Q: The target is a response regulatory domain-containing protein from Pseudobdellovibrionaceae.

Target sequence: MVRYIIADDAPFIHEIIKNVMPEGMFEHVGSAYNGLEAIDLVKRTLPDVVFLDFVMPAKSGVEAITEMKQIWPDLKIIGVSTVDNTGIIQMAMRNGMNTFLEKPFTKDTLFEALATVGYVVNSHQKMKESV

Starting antibody Fv, numbered sequentially along each chain: VH: EVQLVQSGPELKKPGASVKVSCKASGYTFTFSFINWVRQAPGQGLEWMGWILVLTGKPTYADDFKGRFVFSLDTSVSTAYLQISSLKAEDTAVYYCERVDNGSNWGQGTLVTVSS VL: DIQVTQSPSSLSASVGDRVTITCITSTDEDFSMNWYQQKPGKVPKLLISGASYLQPGVPSRFSGSGSGTDFTLTISSLQPEDVATYYCLQSGDYSSTFGQGTKVEIK

Folding the sequences together gives this model.
Amino acid sequence: MVRYIIADDAPFIHEIIKNVMPEGMFEHVGSAYNGLEAIDLVKRTLPDVVFLDFVMPAKSGVEAITEMKQIWPDLKIIGVSTVDNTGIIQMAMRNGMNTFLEKPFTKDTLFEALATVGYVVNSHQKMKESV
Amino acid sequence: EVQLVQSGPELKKPGASVKVSCKASGYTFTFSFINWVRQAPGQGLEWMGWILVLTGKPTYADDFKGRFVFSLDTSVSTAYLQISSLKAEDTAVYYCERVDNGSNWGQGTLVTVSS
Amino acid sequence: DIQVTQSPSSLSASVGDRVTITCITSTDEDFSMNWYQQKPGKVPKLLISGASYLQPGVPSRFSGSGSGTDFTLTISSLQPEDVATYYCLQSGDYSSTFGQGTKVEIK
């Protein structure tokens, strides 16, 4: 089971992500609503993936990425954001954010982001290929 | 392995145009930034701007608003820098940098502008 | 229109010396400080992001510190392979700016 957390100050985003994620493959292990909570949650759960709203106060979001990666270097960080502030997306990427997911997102774009960080979801009749 | 392979060196006369390519491989191109950076001979690095591949939206440094155009062809995972009305002062090595969980650089493209 | 002043422009030091390079920015708002190394004839390489986050594979003798407008790259014990020009990059919401560079040489 791939263990994930959600860090976003908008509660409805947590519900959307949980409803889309395949429960047979992924386990939600916690939610955080600010950067400090997110860091504590990473420490406590050591998840495989975090969905992180990095536009929660811009500097604290980028600092949280750096600290999460120091605590858990194998963590995959998927930033969740609108693309109207591309500079902060780039700052986050330099600091260890693995990829991003544009709001609003679909099931397909969420799965593409997961695949980018190494978690391929088989949503088709076609056989899933390893490697 | 992430790779950025740039087009070969160019020798141009003042007033001409040049188009530098930066072909990316080994990753999903859509979720990346491409920065363009120049380095005149014996000089430091100069940030020119970036383009977000997802949107095709470029951002230019102030000194590069005008004759410098960033573009993409996503079907071949390639970013482009076009420079029009070339001046002798445009003589430099032009780098593309991919920003995605770190930093990867193309090998650089020397553009020489000489009469 | 953010200004970044990097100092010194060059330095010469012995193997084993502690080396310090400083970048001062014109603003303390909405940016991230990064450090790049460019060895002679090579492409730039990111060493440090977010002022202090050491990139994977970079030797631990490199460190970054600072906040506000003052930022420092430190090489705790200079090695022959550290001969390079070092650049800070201030990365902001809508622009980025390189420092002028610091050429590091061995005495």

A: All structures and outcomes here are computed, not measured, with each mutation's effect inferred from how a structure prediction model scores the interface.

Q: What does light-chain S49L do? This framework serine lies against target Arg94 and Asn95, hydrogen-bonding to the backbone of the first and also to the second.

A: It is predicted to destabilize the complex greatly, so the starting design stays. No reliable pose emerges. Leucine is bulkier and has no hydroxyl, which suggests that this spot needs a small hydrogen-bonding side chain.

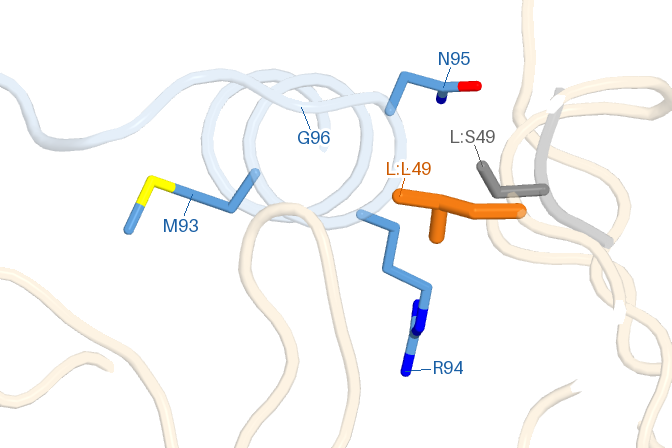
Light-chain S49L is overlaid on the earlier pose near target Arg94 and Asn95, with the old side chain gray, the new one orange and target residues blue. These views use one predicted model apiece and draw its polar contacts as dashes; the text follows the consensus of the predictions, so the two can differ.

Q: What about heavy-chain F31W/N101R? In CDR-H1, Phe31 rests on target Phe100. In CDR-H3, Asn101 touches target Gly96 and Asn98 and makes backbone hydrogen bonds with Met93 and Met97.

A: The pair is inferior by the score and is dropped. The pose is too uncertain to read contacts from. Either larger side chain might crowd the interface, but their effects cannot be separated.

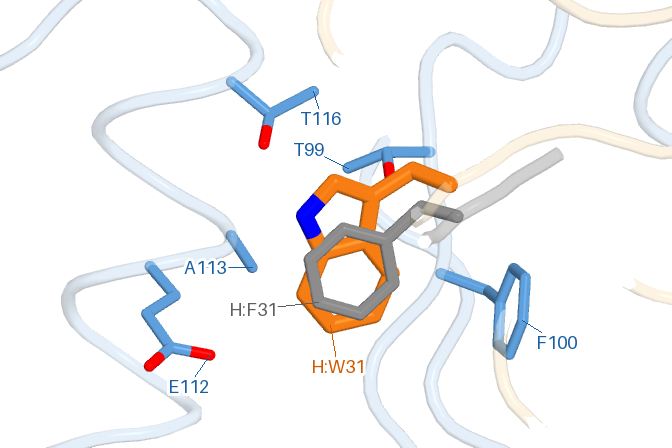
Heavy-chain F31W is shown with target Phe100, Glu112 and Thr116.

Q: And heavy-chain D100S, where the CDR-H3 aspartate sits against target Met93?

A: That is predicted to stabilize the complex greatly, giving the best design so far. Serine only grazes target Met93 and Met97, while heavy-chain Val99 and Asn101 lose their contact and backbone bond, respectively, with Met93. The contacts don't explain the gain, though removing a charge beside a nonpolar methionine may help.

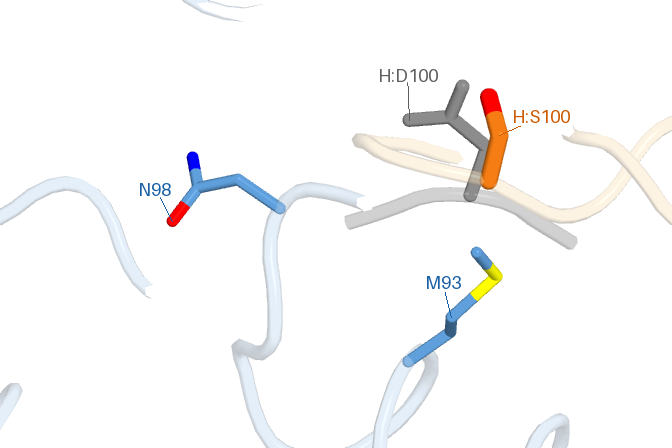
Heavy-chain D100S is shown with target Met93 and Asn98.

Q: Light-chain Asp93, in CDR-L3, now touches target Ile88. How does D93Y fare?

A: It is superior by the score and is carried forward. Tyrosine reaches target Asn85, Ile88 and Met91. Its ring probably covers this largely nonpolar patch better than a short, charged side chain can.

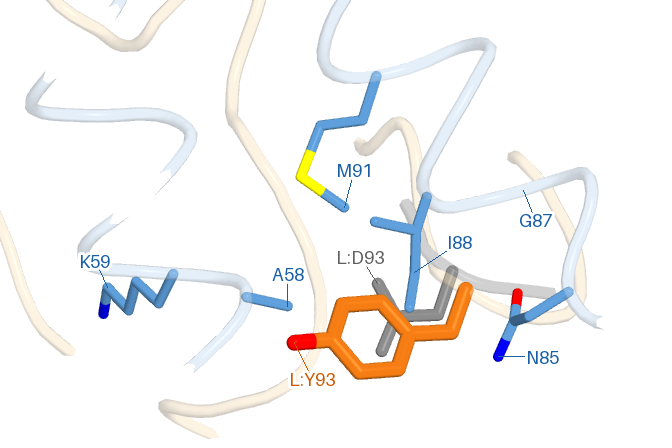
Light-chain D93Y is shown with target Asn85, Ile88 and Met91.

Q: Heavy-chain Phe31 contacts target Phe100, Glu112 and Thr116 at this point. What happens with F31Y?

A: The score is essentially unchanged, so phenylalanine stays. Tyrosine still meets target Phe100 and Glu112 and adds a hydrogen bond to the glutamate, but no longer lies against Thr116. The new bond may only repay the cost of taking polar groups out of water.

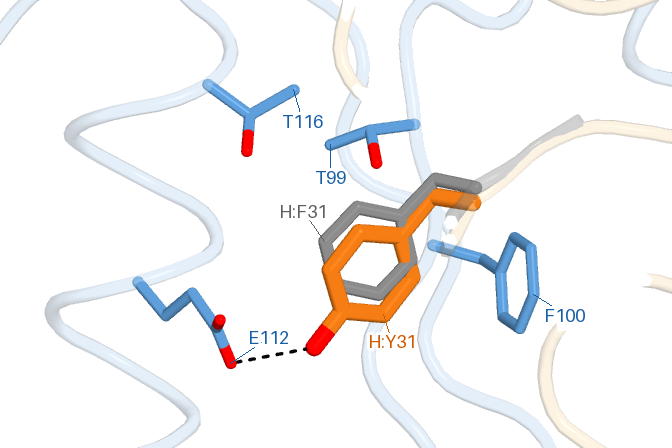
Heavy-chain F31Y is shown with target Phe100, Glu112 and Thr116.

Q: What about heavy-chain S100H/G102S in CDR-H3? Ser100 brushes target Met93, Arg94 and Met97, and Gly102 just reaches Met93.

A: This design is far inferior by the score and is discarded. Histidine hydrogen-bonds to the backbone of target Met97, and the new serine grazes Arg94. Light-chain Asn34 gains contact with target Arg94, but heavy-chain Phe31 leaves target Phe100, heavy-chain Asn101 leaves target Asn98, and light-chain Ser49 loses its bond to target Asn95. Added bulk in the loop may shift the whole binder, though either mutation could be responsible.

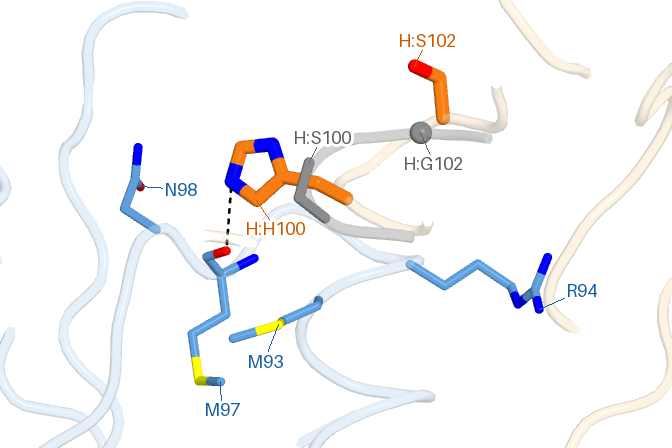
Heavy-chain S100H/G102S is shown near target Met93, Arg94 and Met97, with the old binder overlaid on the new pose.

Q: In CDR-H2, heavy-chain Leu54 leans on target Phe100. What does L54Y do?

A: It is predicted to stabilize the complex, and it joins the best design so far. Tyrosine contacts target Val83, Phe100 and Glu102, with a hydrogen bond to the glutamate. A ring tipped with a hydroxyl seems well matched to a nonpolar patch bordered by an acid.

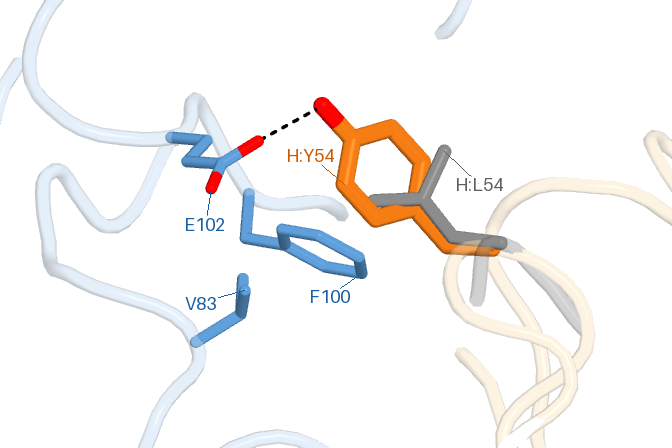
Heavy-chain L54Y is shown with target Val83, Phe100 and Glu102.

Q: How about heavy-chain N101L with light-chain S32H? The asparagine touches target Asn98. The serine, in CDR-L1, touches target Met91 and hydrogen-bonds to Asn95.

A: Together they are predicted to destabilize the complex severely, and neither is kept. Leucine lies against target Asn95 and Gly96 instead, with a backbone bond to Met93. Histidine keeps the serine's partners and adds target Val62. Despite new contacts elsewhere, light-chain Ser49 loses its bond to the backbone of target Arg94. That loss may matter, but neither mutation can be singled out.

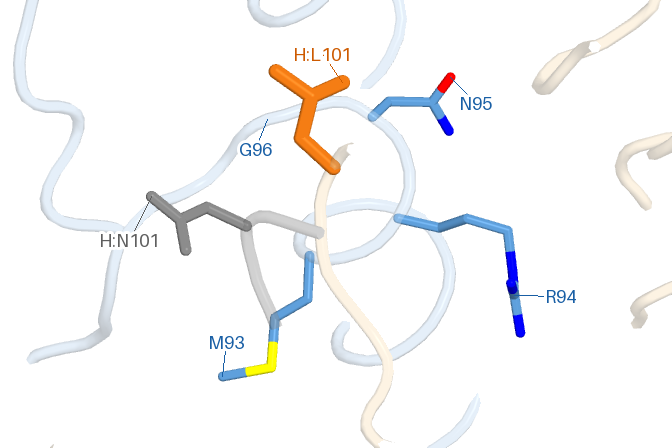
Heavy-chain N101L is shown near target Met93, Asn95 and Gly96, with the old binder overlaid on the new pose.

Q: With heavy-chain Tyr54 in place, heavy-chain Phe31 touches target Phe100 and Glu112. What does F31Y do in this setting?

A: Again the score hardly moves, and phenylalanine remains. Tyrosine keeps both contacts and bonds to target Glu112, while light-chain Asp30 gains a hydrogen bond to target Ser60. Extra hydrogen bonds evidently need not improve the prediction.

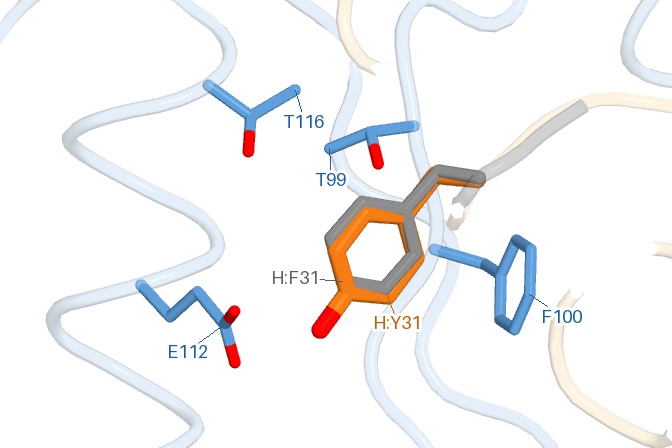
Heavy-chain F31Y is shown with target Phe100 and Glu112.

Q: Light-chain Tyr94, in CDR-L3, only skims target Asn85. What about Y94W?

A: It scores about level with the best design so far and is not adopted. Tryptophan makes fuller contact with target Asn85, and heavy-chain Ser100 settles against target Met93, but light-chain Ser32 loses its bond to target Asn95. These small changes may cancel.

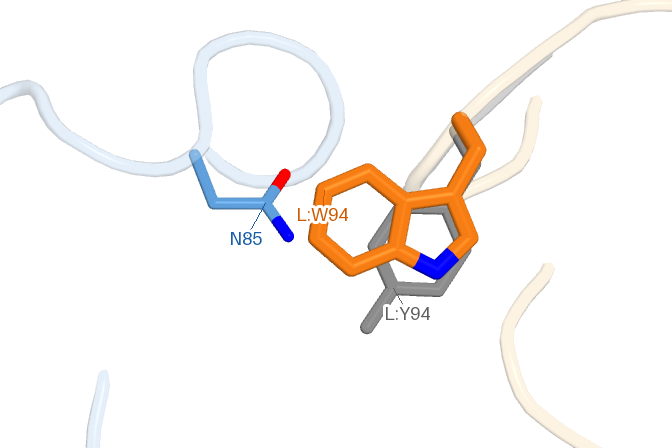
Light-chain Y94W is shown with target Asn85.

Q: And heavy-chain V99L? This CDR-H3 valine sits against target Gln90 and Arg94.

A: The design is inferior by the score, so valine stays. Leucine keeps both contacts and adds target Met93, while light-chain Asp30 and Leu89 pick up target Lys59 and Arg94, respectively. The contacts don't account for the decline; perhaps the longer side chain fits awkwardly against the helix.

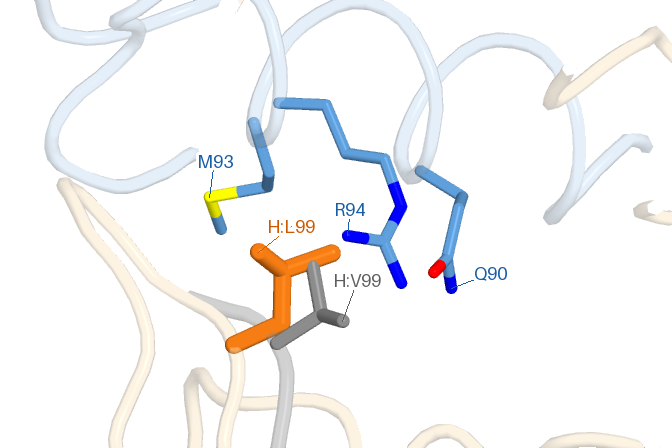
Heavy-chain V99L is shown with target Gln90, Met93 and Arg94.

Q: In CDR-L3, light-chain Ser91 hydrogen-bonds to target Arg94. What does S91T change?

A: Predicted stability is much the same, and the mutation is set aside. Threonine keeps the bond, and its extra methyl group appears to be tolerated without adding anything.

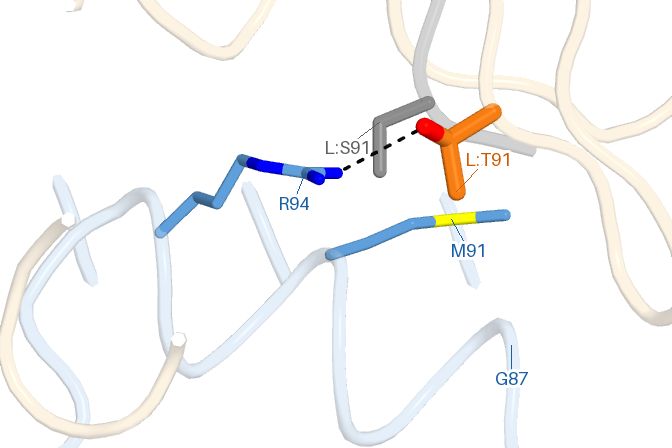
Light-chain S91T is shown with target Gly87, Met91 and Arg94.

Q: What about light-chain Y53D/Y93L? Tyr53, in CDR-L2, lies on target Thr66 and Asn95, while Tyr93 touches target Ala58, Ile88 and Met91.

A: The pair is predicted to destabilize the complex, so both tyrosines remain. Aspartate trades the old contacts for a hydrogen bond to target Gln70, and leucine keeps target Ile88 and Met91 but misses Ala58. Losing broad aromatic surfaces is a plausible cause, though each mutation's share is unknown.

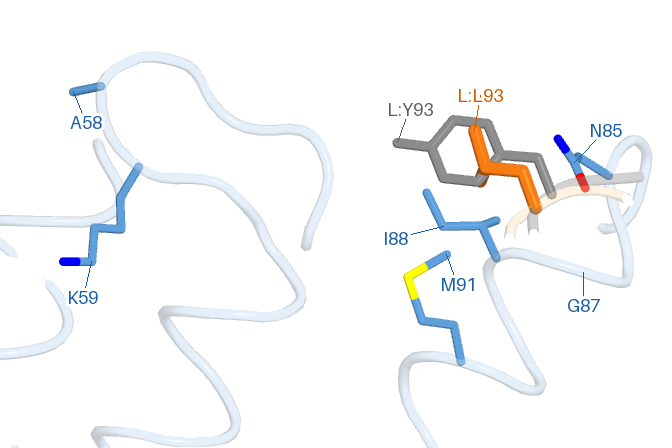
Light-chain Y93L is shown with target Ala58, Ile88 and Met91.

Q: How does heavy-chain T30K with light-chain S91L fare? The CDR-H1 threonine has no consistent target contact, and the serine bonds to target Arg94.

A: This design is superior by the score, and both mutations are carried forward. Lysine forms a salt bridge with target Glu112. Leucine gives up the hydrogen bond and nestles against target Gln90, Met91 and Arg94. Light-chain Gln55 gains a bond to the backbone of target Arg94, while light-chain Ser32 loses its bond to target Asn95. Charge pairing, better nonpolar packing or both could explain the gain.

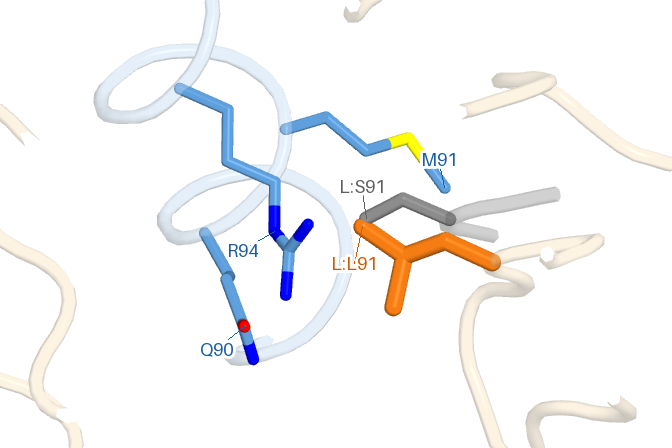
Light-chain S91L is shown with target Gln90, Met91 and Arg94.

Q: Light-chain Leu89, in CDR-L3, makes only glancing contact with target Arg94. What does L89Y do?

A: It leaves the score about where it was and is not kept. Tyrosine rests on target Arg94, but light-chain Leu91 loses its contact there, so one contact seems simply to replace another.

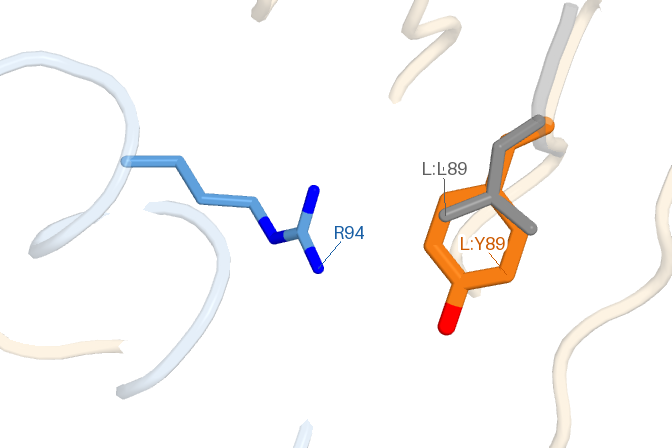
Light-chain L89Y is shown with target Arg94.

Q: Which design is best overall?

A: The one with heavy-chain T30K/L54Y/D100S and light-chain S91L/D93Y. It is far superior to the start by the score, with a confidently predicted interface.

Its sequence is: VH: EVQLVQSGPELKKPGASVKVSCKASGYTFKFSFINWVRQAPGQGLEWMGWILVYTGKPTYADDFKGRFVFSLDTSVSTAYLQISSLKAEDTAVYYCERVSNGSNWGQGTLVTVSS VL: DIQVTQSPSSLSASVGDRVTITCITSTDEDFSMNWYQQKPGKVPKLLISGASYLQPGVPSRFSGSGSGTDFTLTISSLQPEDVATYYCLQLGYYSSTFGQGTKVEIK

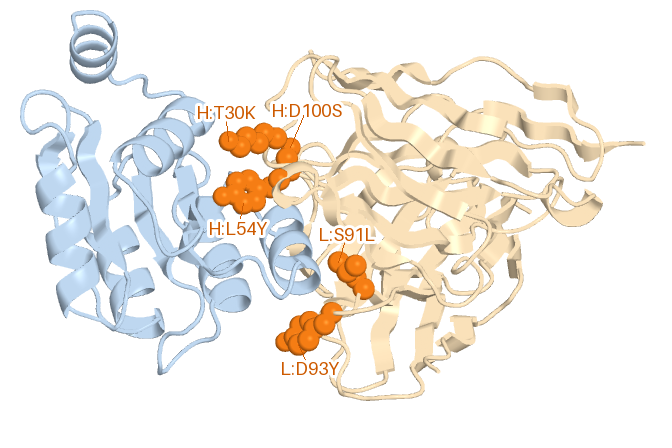
The whole final complex is shown with the target pale blue, the binder pale orange and side chains that differ from the start as orange spheres.

Q: What does this target want from a binder?

A: The predictions favor a close fit around the target helix running from Thr86 to Asn95. Target Arg94 is central, taking a salt bridge from heavy-chain Glu97 and hydrogen bonds from light-chain Tyr36, Ser49 and Gln55. Light-chain position 49 appears to need a small polar side chain. Heavy-chain Phe33 and Trp50 cover the start of the helix, and heavy-chain Asn35 bonds to target Gln90.

Tyrosine is favored at light-chain 93, over target Ile88 and Met91, and at heavy-chain 54, spanning target Phe100 and Glu102. Heavy-chain 31 accepts phenylalanine or tyrosine. Lysine at heavy-chain 30, facing target Glu112, and leucine at light-chain 91, against the helix, are favored as a pair.

In CDR-H3, the predictions prefer compact, uncharged residues: valine at 99 and serine at 100. They argue against leucine at light-chain 49 or heavy-chain 99, and aspartate at heavy-chain 100 or light-chain 93. Replacing heavy-chain Asn101, Gly102 or light-chain Tyr53 also looks risky, although that evidence comes only from paired mutations.